# Mutating a minibinder against a phage tail assembly chaperone-like protein

The target is a phage tail assembly chaperone-like domain-containing protein, or possibly one domain of it: MFADTTETDEDGNETTTTKSQHEAAYQATLDAATAVTNRATRDTKLAETDWHGMSDVTMSSEMTTYRQALRDLPDHSNWPNLEDADWPTKP

The starting design is an 87-residue minibinder: SKAVLFPLPQKKKKGDSSGGPVLALHLDKDDKVIEAFAYNASPEQEKILEEIKKKAKNGMTAEEVEKELKKEFGKDFKIKEKEVDLN

This is the structural model for those sequences.
């Protein structure tokens, strides 16, 4: 899809951008957009479990683990390109 | 939000990896780095870029990242700015 390009600036300096660099730049725009979407989804899932003012509810260790896994998703090795199975399952 | 891309120069005589590295920064409205992605980096370049990514997560601006990149990769590269469309 992309090809190597060479640009010359006003000072006569040549810069070559390879096919691979063009491909990476395109992928970077997709990955940034996906990360924005994933952060919004994660934040929604955290909000669903915020337990507004319930004094009788003790958060289970399972729920605590779930919420922490959500917060740690940006550290996941496949981030931002998560599969459905990479998302933690609500207990 | 915005992405700023650094298609970093490929130095032909140094034996750098074919394909040349790219560092992409996802920026907030205050030009602060939210996240960085690296592509096409050799193992040596990945070490350099990982250190820069760690520093950037501590609230560096894109300008400060550019300064670090110039130290590691030379100053003759062109920055490309791309809008990241939300939905």
């Amino acid at each position: 899809m992309f090809a190597d390009t060479t640009e010359t600036d006003e000072d006569g300096n040549e810069t070559t951008t390879t096919k691979s660099q063009h491909e990476a730049a395109y992928q970077a725009t997709l990955d940034a957009a996906t990360a924005v979407t994933n952060r919004a989804t994660r934040d929604t899932k955290l909000a669903e479990t915020d337990w507004h003012g319930m004094s009788d509810v003790t958060m289970s260790s399972e729920m605590t683990t779930y919420r922490q896994a959500l917060r740690d998703l940006p550290d996941h090795s496949n981030w931002p390109n998560l599969e459905d199975a990479d998302w933690p399952t609500k207990p | 939000s915005k992405a700023v891309l650094f298609p970093l120069p490929q130095k032909k005589k140094k034996g750098d990896s074919s394909g040349g590295p790219v560092l992409a920064l996802h920026l907030d409205k205050d030009d602060k780095v939210i996240e960085a992605f690296a592509y096409n980096a050799s193992p040596e370049q990945e070490k350099i870029l990982e250190e820069i990514k760690k520093k950037a997560k501590n609230g560096m601006t894109a300008e400060e990242v550019e300064k670090e990149l110039k130290k590691e990769f030379g100053k003759d590269f062109k920055i490309k700015e791309k809008e990241v469309d939300l939905n």

The binder starts with its strands across an alanine-rich target helix, from Ser20 to Arg39, and reaches the target's loop residues Trp79 and Pro80. All structures and binding effects here are computed, and would need experiments to confirm them. Each round mutates the best design so far, called the parent.

## Round 1

How does E35N rate as a change to binding? Very harmful, the prediction says. On the binder's third strand, Glu35 forms a salt bridge with target Arg39 and both hydrogen-bonds to and rests against target Trp79. Asparagine is shorter and uncharged, and the variant has no reliable pose.

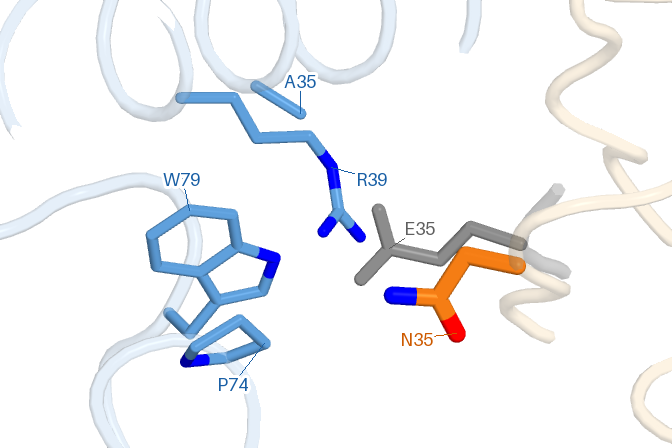
E35N overlaid on the parent's pose, with the old side chain gray, the new one orange and target residues, including Arg39 and Trp79, blue. Only one of the repeated predictions is pictured each time, with dashes for its possible hydrogen bonds; only those that persist from model to model count as bonds in the text.

## Round 2

Where does E35Q rank against the parent? Far below it in predicted binding. Glutamine keeps glutamate's length and can still hydrogen-bond, yet this variant also lacks a convincing placement. That points to the negative charge facing target Arg39.

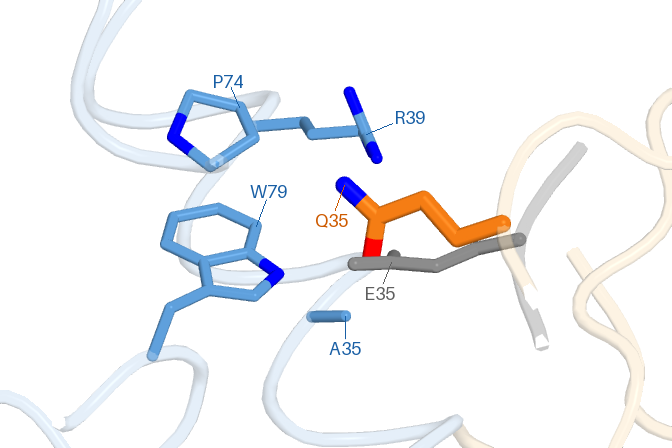
E35Q overlaid on the parent's pose, beside target Arg39 and Trp79.

## Round 3

Does P21H make the binder stickier? No, it is predicted to be less sticky. Binder Pro21 only grazes target Gln21, yet histidine leaves the pose uncertain. Proline's rigidity may help shape its loop.

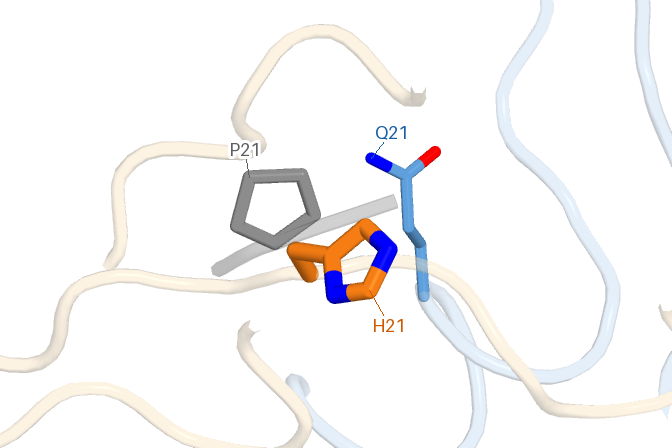
P21H overlaid on the parent's pose, near target Gln21.

## Round 4

What's the likely effect of L8Y+Y39F? A large loss in computed binding. In the parent, Leu8 on the first strand makes a backbone hydrogen bond to target Gln21. Binder Tyr39, on the third, lies against target Ala24, Gln27 and Ala28 and hydrogen-bonds to Asp31. The variant has no dependable pose. Phenylalanine lacks tyrosine's bonding hydroxyl, but either mutation could be responsible.

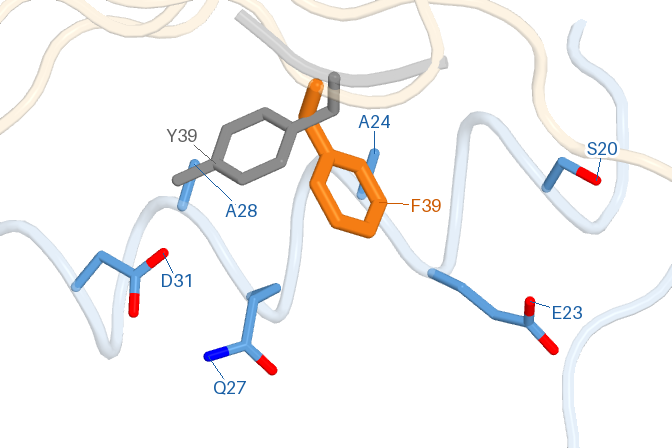
Y39F overlaid on the parent's pose, with target Ala24, Gln27, Ala28 and Asp31.

## Round 5

How does I34L rate? Beneficial for predicted binding, so it joins the parent. Both side chains at this third-strand position merely brush target Arg39. Next door, binder Glu35 trades packing against target Trp79 for Ala35, while binder Lys57 gains a hydrogen bond to the backbone of target Pro74. The benefit may therefore be indirect.

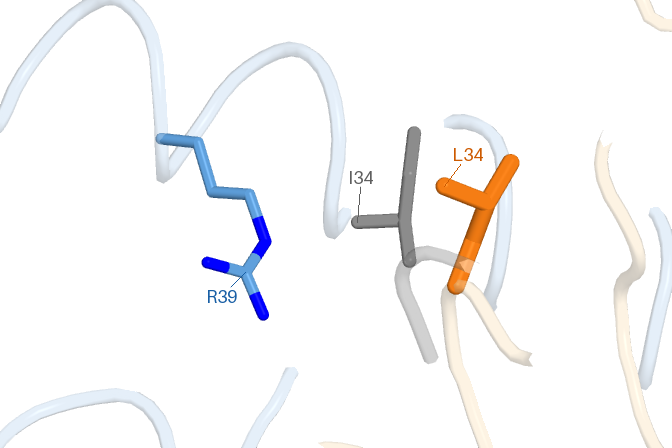
I34L beside target Arg39.

## Round 6

How should E35W rank in binding? Below the parent, as modelled. The glutamate's links to target Ala35, Arg39 and Trp79 disappear, and the binder adopts a different pose, with tryptophan against target Phe2, Ala25, Tyr26 and Thr29. A large aromatic surface seems a poor substitute for the charge pair.

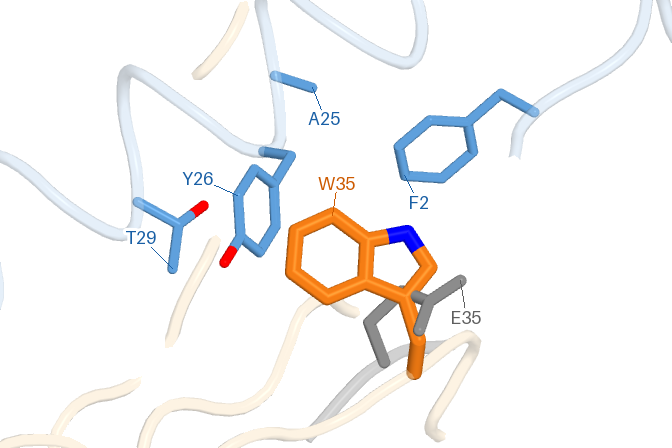
E35W with the parent overlaid on the new pose, among target Phe2, Ala25, Tyr26 and Thr29.

## Round 7

Does F37K make the binder stickier? Yes, by prediction, and it is carried forward. On the binder's third strand, Phe37 rests against target Ala28, Asp31, Ala32 and Pro80. Lysine instead forms a salt bridge with that aspartate, which plausibly prefers a positive neighbor to a greasy ring.

The pose also shifts. Binder Pro7 meets target Thr17, and the backbones of binder Leu8 and Pro21 hydrogen-bond to target Gln21. Binder Glu35 leaves target Ala35, and hydrogen bonds to the target backbone at Ala28 and Pro74 are lost. The gain may reflect this whole rearrangement.

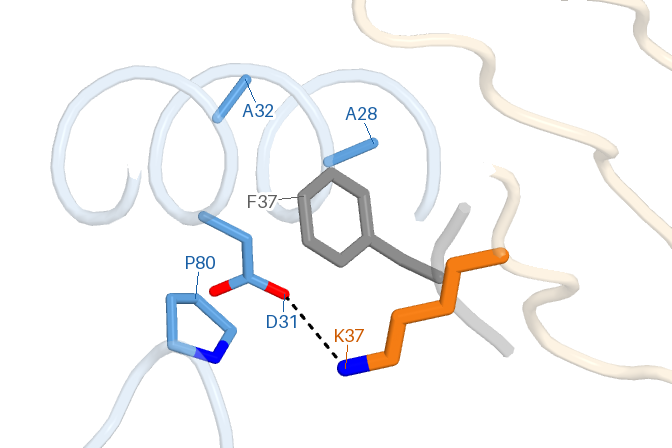
F37K with target Ala28, Asp31, Ala32 and Pro80.

## Round 8

What is V22A+E35Q likely to do? Cause a steep drop in predicted binding. Binder Val22, on the second strand, sits against target Gln21 and Ala24, and alanine offers less surface. Glutamine again removes the charge facing target Arg39, and no clear pose emerges. Given round 2, E35Q could suffice, so the cost of V22A is unknown.

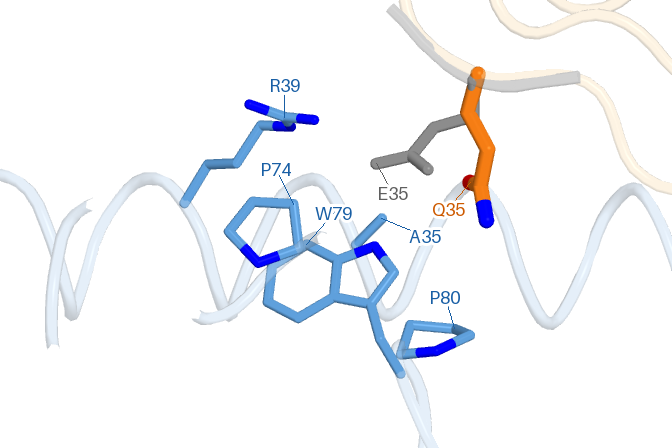
E35Q overlaid on the parent's pose, near target Arg39, Trp79 and Pro80.

## Round 9

How does G19A rate as a modification? Very harmful to modelled binding. Binder Gly19 sits in a loop, hardly touching target Thr18 and Ser20, yet the alanine variant cannot be placed reliably. Contacts don't explain this; perhaps the loop needs backbone angles that favor glycine.

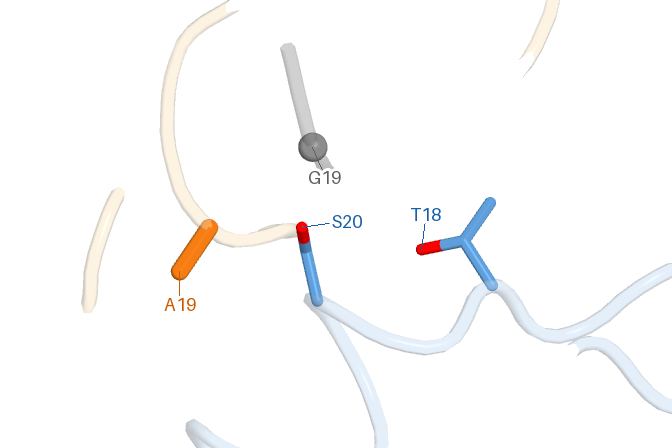
G19A near target Thr18 and Ser20.

## Round 10

Where does Y39F+K82E rank? Far below the parent in computed binding. The binder sits differently, with its residue 39 leaving target Ala24, Gln27, Ala28 and Asp31 for Leu30 and Ala33. On the binder's fourth strand, Lys82 skims target His22, whereas Glu82 lies against target Ala32. The missing hydroxyl is again a suspect, but so is the charge reversal.

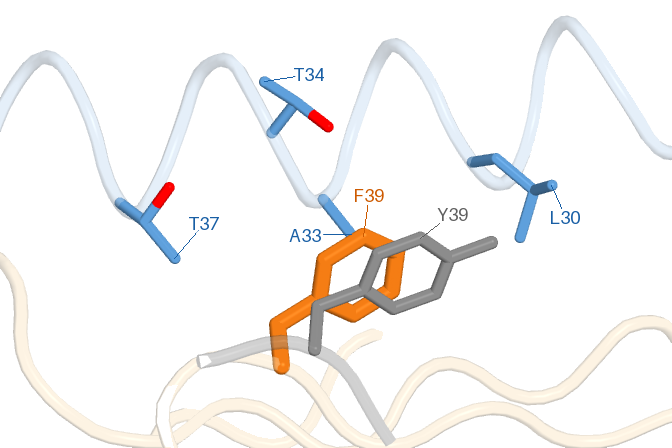
Y39F with the parent overlaid on the new pose, near target Leu30 and Ala33.

## Round 11

Is the binder stickier with A3Y+Y39V? No, it is expected to be much less sticky. Binder Ala3, on the first strand, scarcely reaches target Ala32, and tyrosine adds considerable bulk. Valine at binder position 39 offers neither a ring to cover the helix nor a hydroxyl for target Asp31. The pose becomes uncertain, and the two effects cannot be separated.

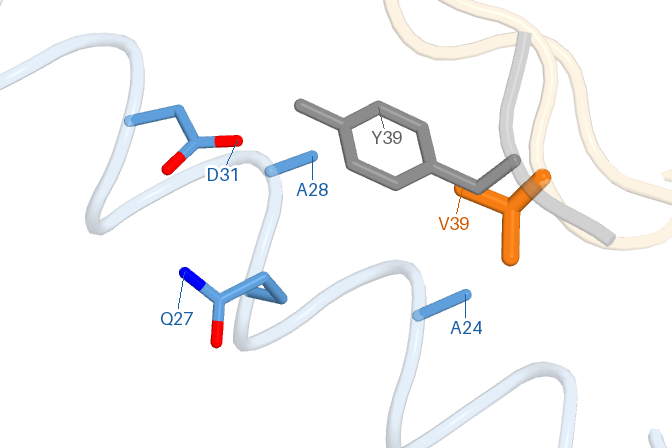
Y39V overlaid on the parent's pose, with target Ala24, Gln27, Ala28 and Asp31.

## Round 12

What's the likely effect of L86M? A large predicted loss in binding. Leu86, in the binder's terminal loop, touches target Ala32, and methionine reaches Ala33 as well. However, binder Pro7 loses target Thr17, and binder His26 loses target Ala32. The longer, unbranched side chain may unsettle the wider fit.

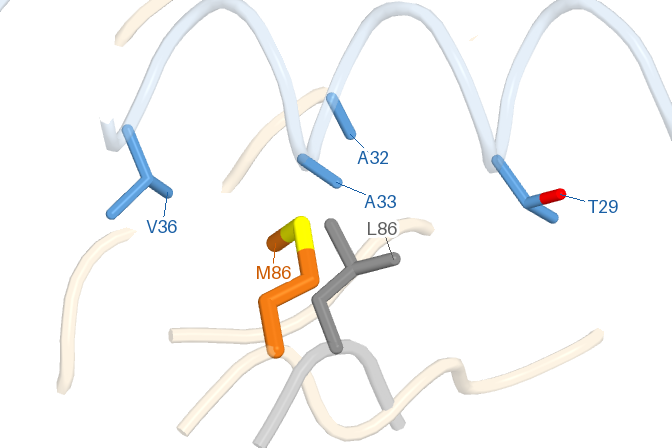
L86M with target Thr29, Ala32, Ala33 and Val36.

## Round 13

How does N40E rate? Very damaging to computed binding. In a binder loop, Asn40 hydrogen-bonds to the backbone of target Ser20, while the glutamate variant finds no trustworthy pose. Glutamate is longer, charged and unable to donate a side-chain hydrogen bond, and any of these could matter.

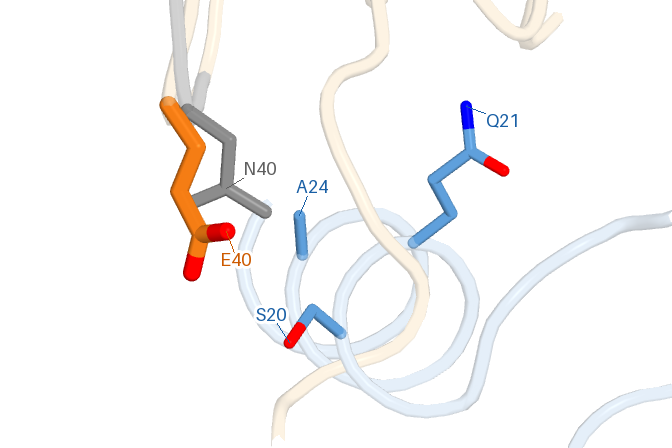
N40E overlaid on the parent's pose, near target Ser20, Gln21 and Ala24.

## Round 14

How should P9I+H26N rank against the parent? Above it in predicted binding, and both mutations are kept. On the binder's first strand, Pro9 has no consistent contact, whereas isoleucine nestles against Thr15 and Thr17 on a target strand. On the binder's second strand, Asn26 keeps histidine's contact with target Ala32 and adds a hydrogen bond to its backbone.

Elsewhere, binder Leu5 reaches target Ala28, and the backbones of binder Ser18 and Gly20 bond to target Thr18 and Gln21, respectively. The binder gives up Pro7's packing and the hydrogen bonds from Pro21 and Asn40. This round alone cannot divide the credit.

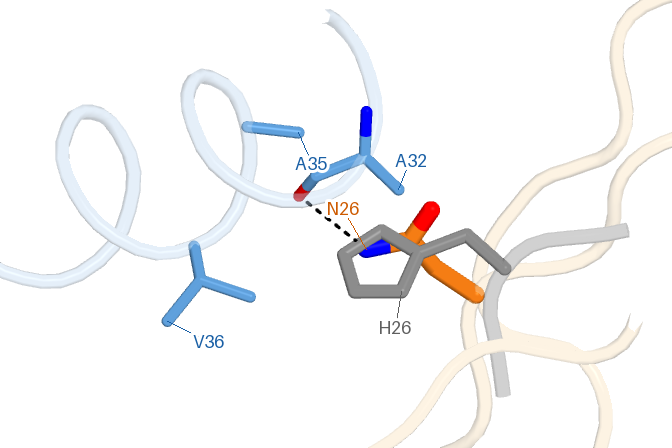
H26N with target Ala32, Ala35 and Val36.

## Round 15

Does the reversal I9P make the binder stickier? No, far less sticky, as modelled. Restoring proline removes the side chain that covers target Thr15 and Thr17, and leaves no reliable pose. Binder Ile9 therefore matters, at least alongside Asn26. Isoleucine probably suits both the strand and the threonines' methyl groups better than proline does.

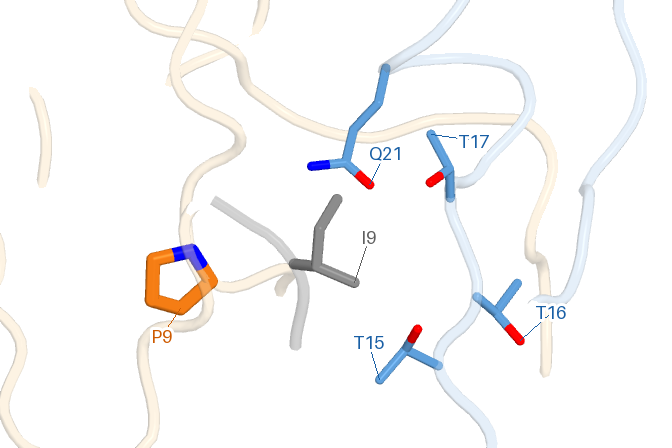
I9P overlaid on the parent's pose, near target Thr15 and Thr17.

## Round 16

What should we expect from L86H? A loss in predicted binding. Binder Leu86 now contacts target Ala32 and Ala33, but histidine makes no lasting contact, and binder Asn26 loses its hydrogen bond to target Ala32. Together with L86M, this suggests that both leucine's shape and its nonpolar character matter.

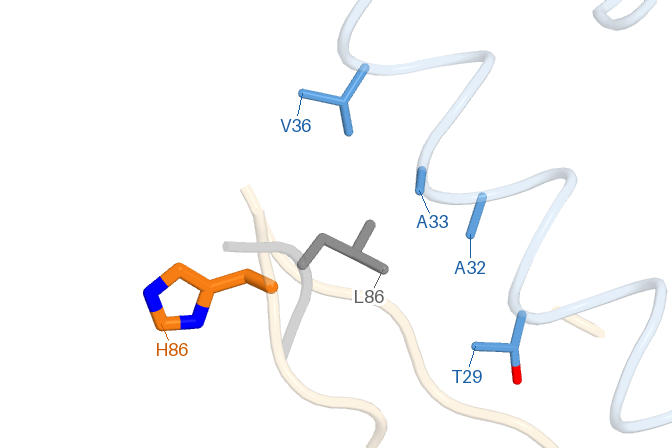
L86H with target Thr29, Ala32, Ala33 and Val36.

## Round 17

How does K78R rate? Most likely neutral for computed binding, so the parent stays. Lys78, on the binder's fourth strand, forms a salt bridge with target Asp9, while arginine only brushes target Asp9 and Thr15. That bridge apparently contributes little.

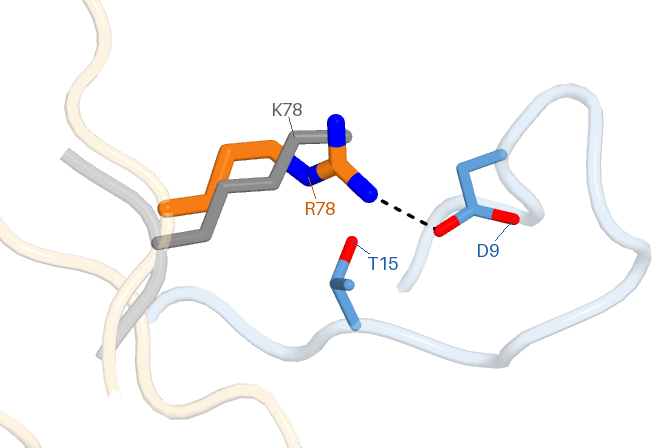
K78R near target Asp9 and Thr15.

## Round 18

Where does S17A rank? About level with the parent in predicted binding, and it is not kept. Serine and alanine at this binder loop position both make only glancing contact with target Thr18, so the hydroxyl seems dispensable.

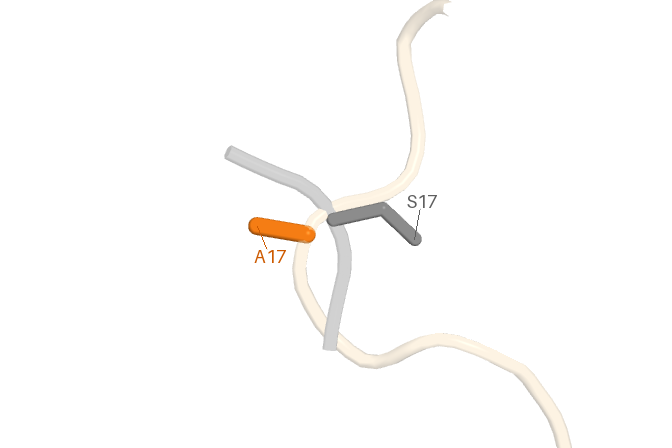
S17A, with no target residue close enough to be drawn.

## What this target wants

The best design carries P9I+H26N+I34L+F37K. It has a confidently modelled interface and is predicted to bind far better than the start: SKAVLFPLIQKKKKGDSSGGPVLALNLDKDDKVLEAKAYNASPEQEKILEEIKKKAKNGMTAEEVEKELKKEFGKDFKIKEKEVDLN

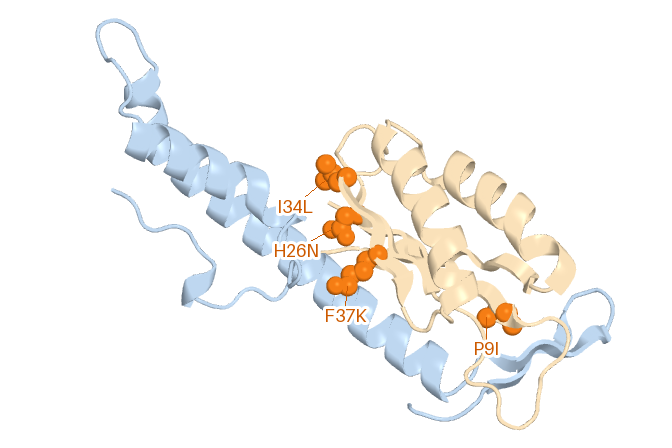
The final complex, with the target pale blue, the binder pale orange and side chains that differ from the start as orange spheres.

The predictions most clearly favor glutamate at binder position 35, facing target Arg39 and Trp79; neither amide nor tryptophan replaces it. They also favor branched, nonpolar side chains on the binder: Ile9 against the target's threonines and Leu86 against its helix alanines.

Binder Tyr39 covers the helix and bonds to target Asp31, and looks worth keeping, although it is only ever mutated alongside another residue. The same caution applies to binder Val22 and Asn26. Leucine at binder position 34 and lysine at 37 each help when introduced, though neither is a main contact in the final interface.

The predictions argue against disturbing the binder's loops with alanine at 19, histidine at 21 or glutamate at 40, or putting methionine or histidine at 86. Overall, they favor close nonpolar packing over the target's small side chains, with polar partners for its Arg39, Asp31 and Gln21.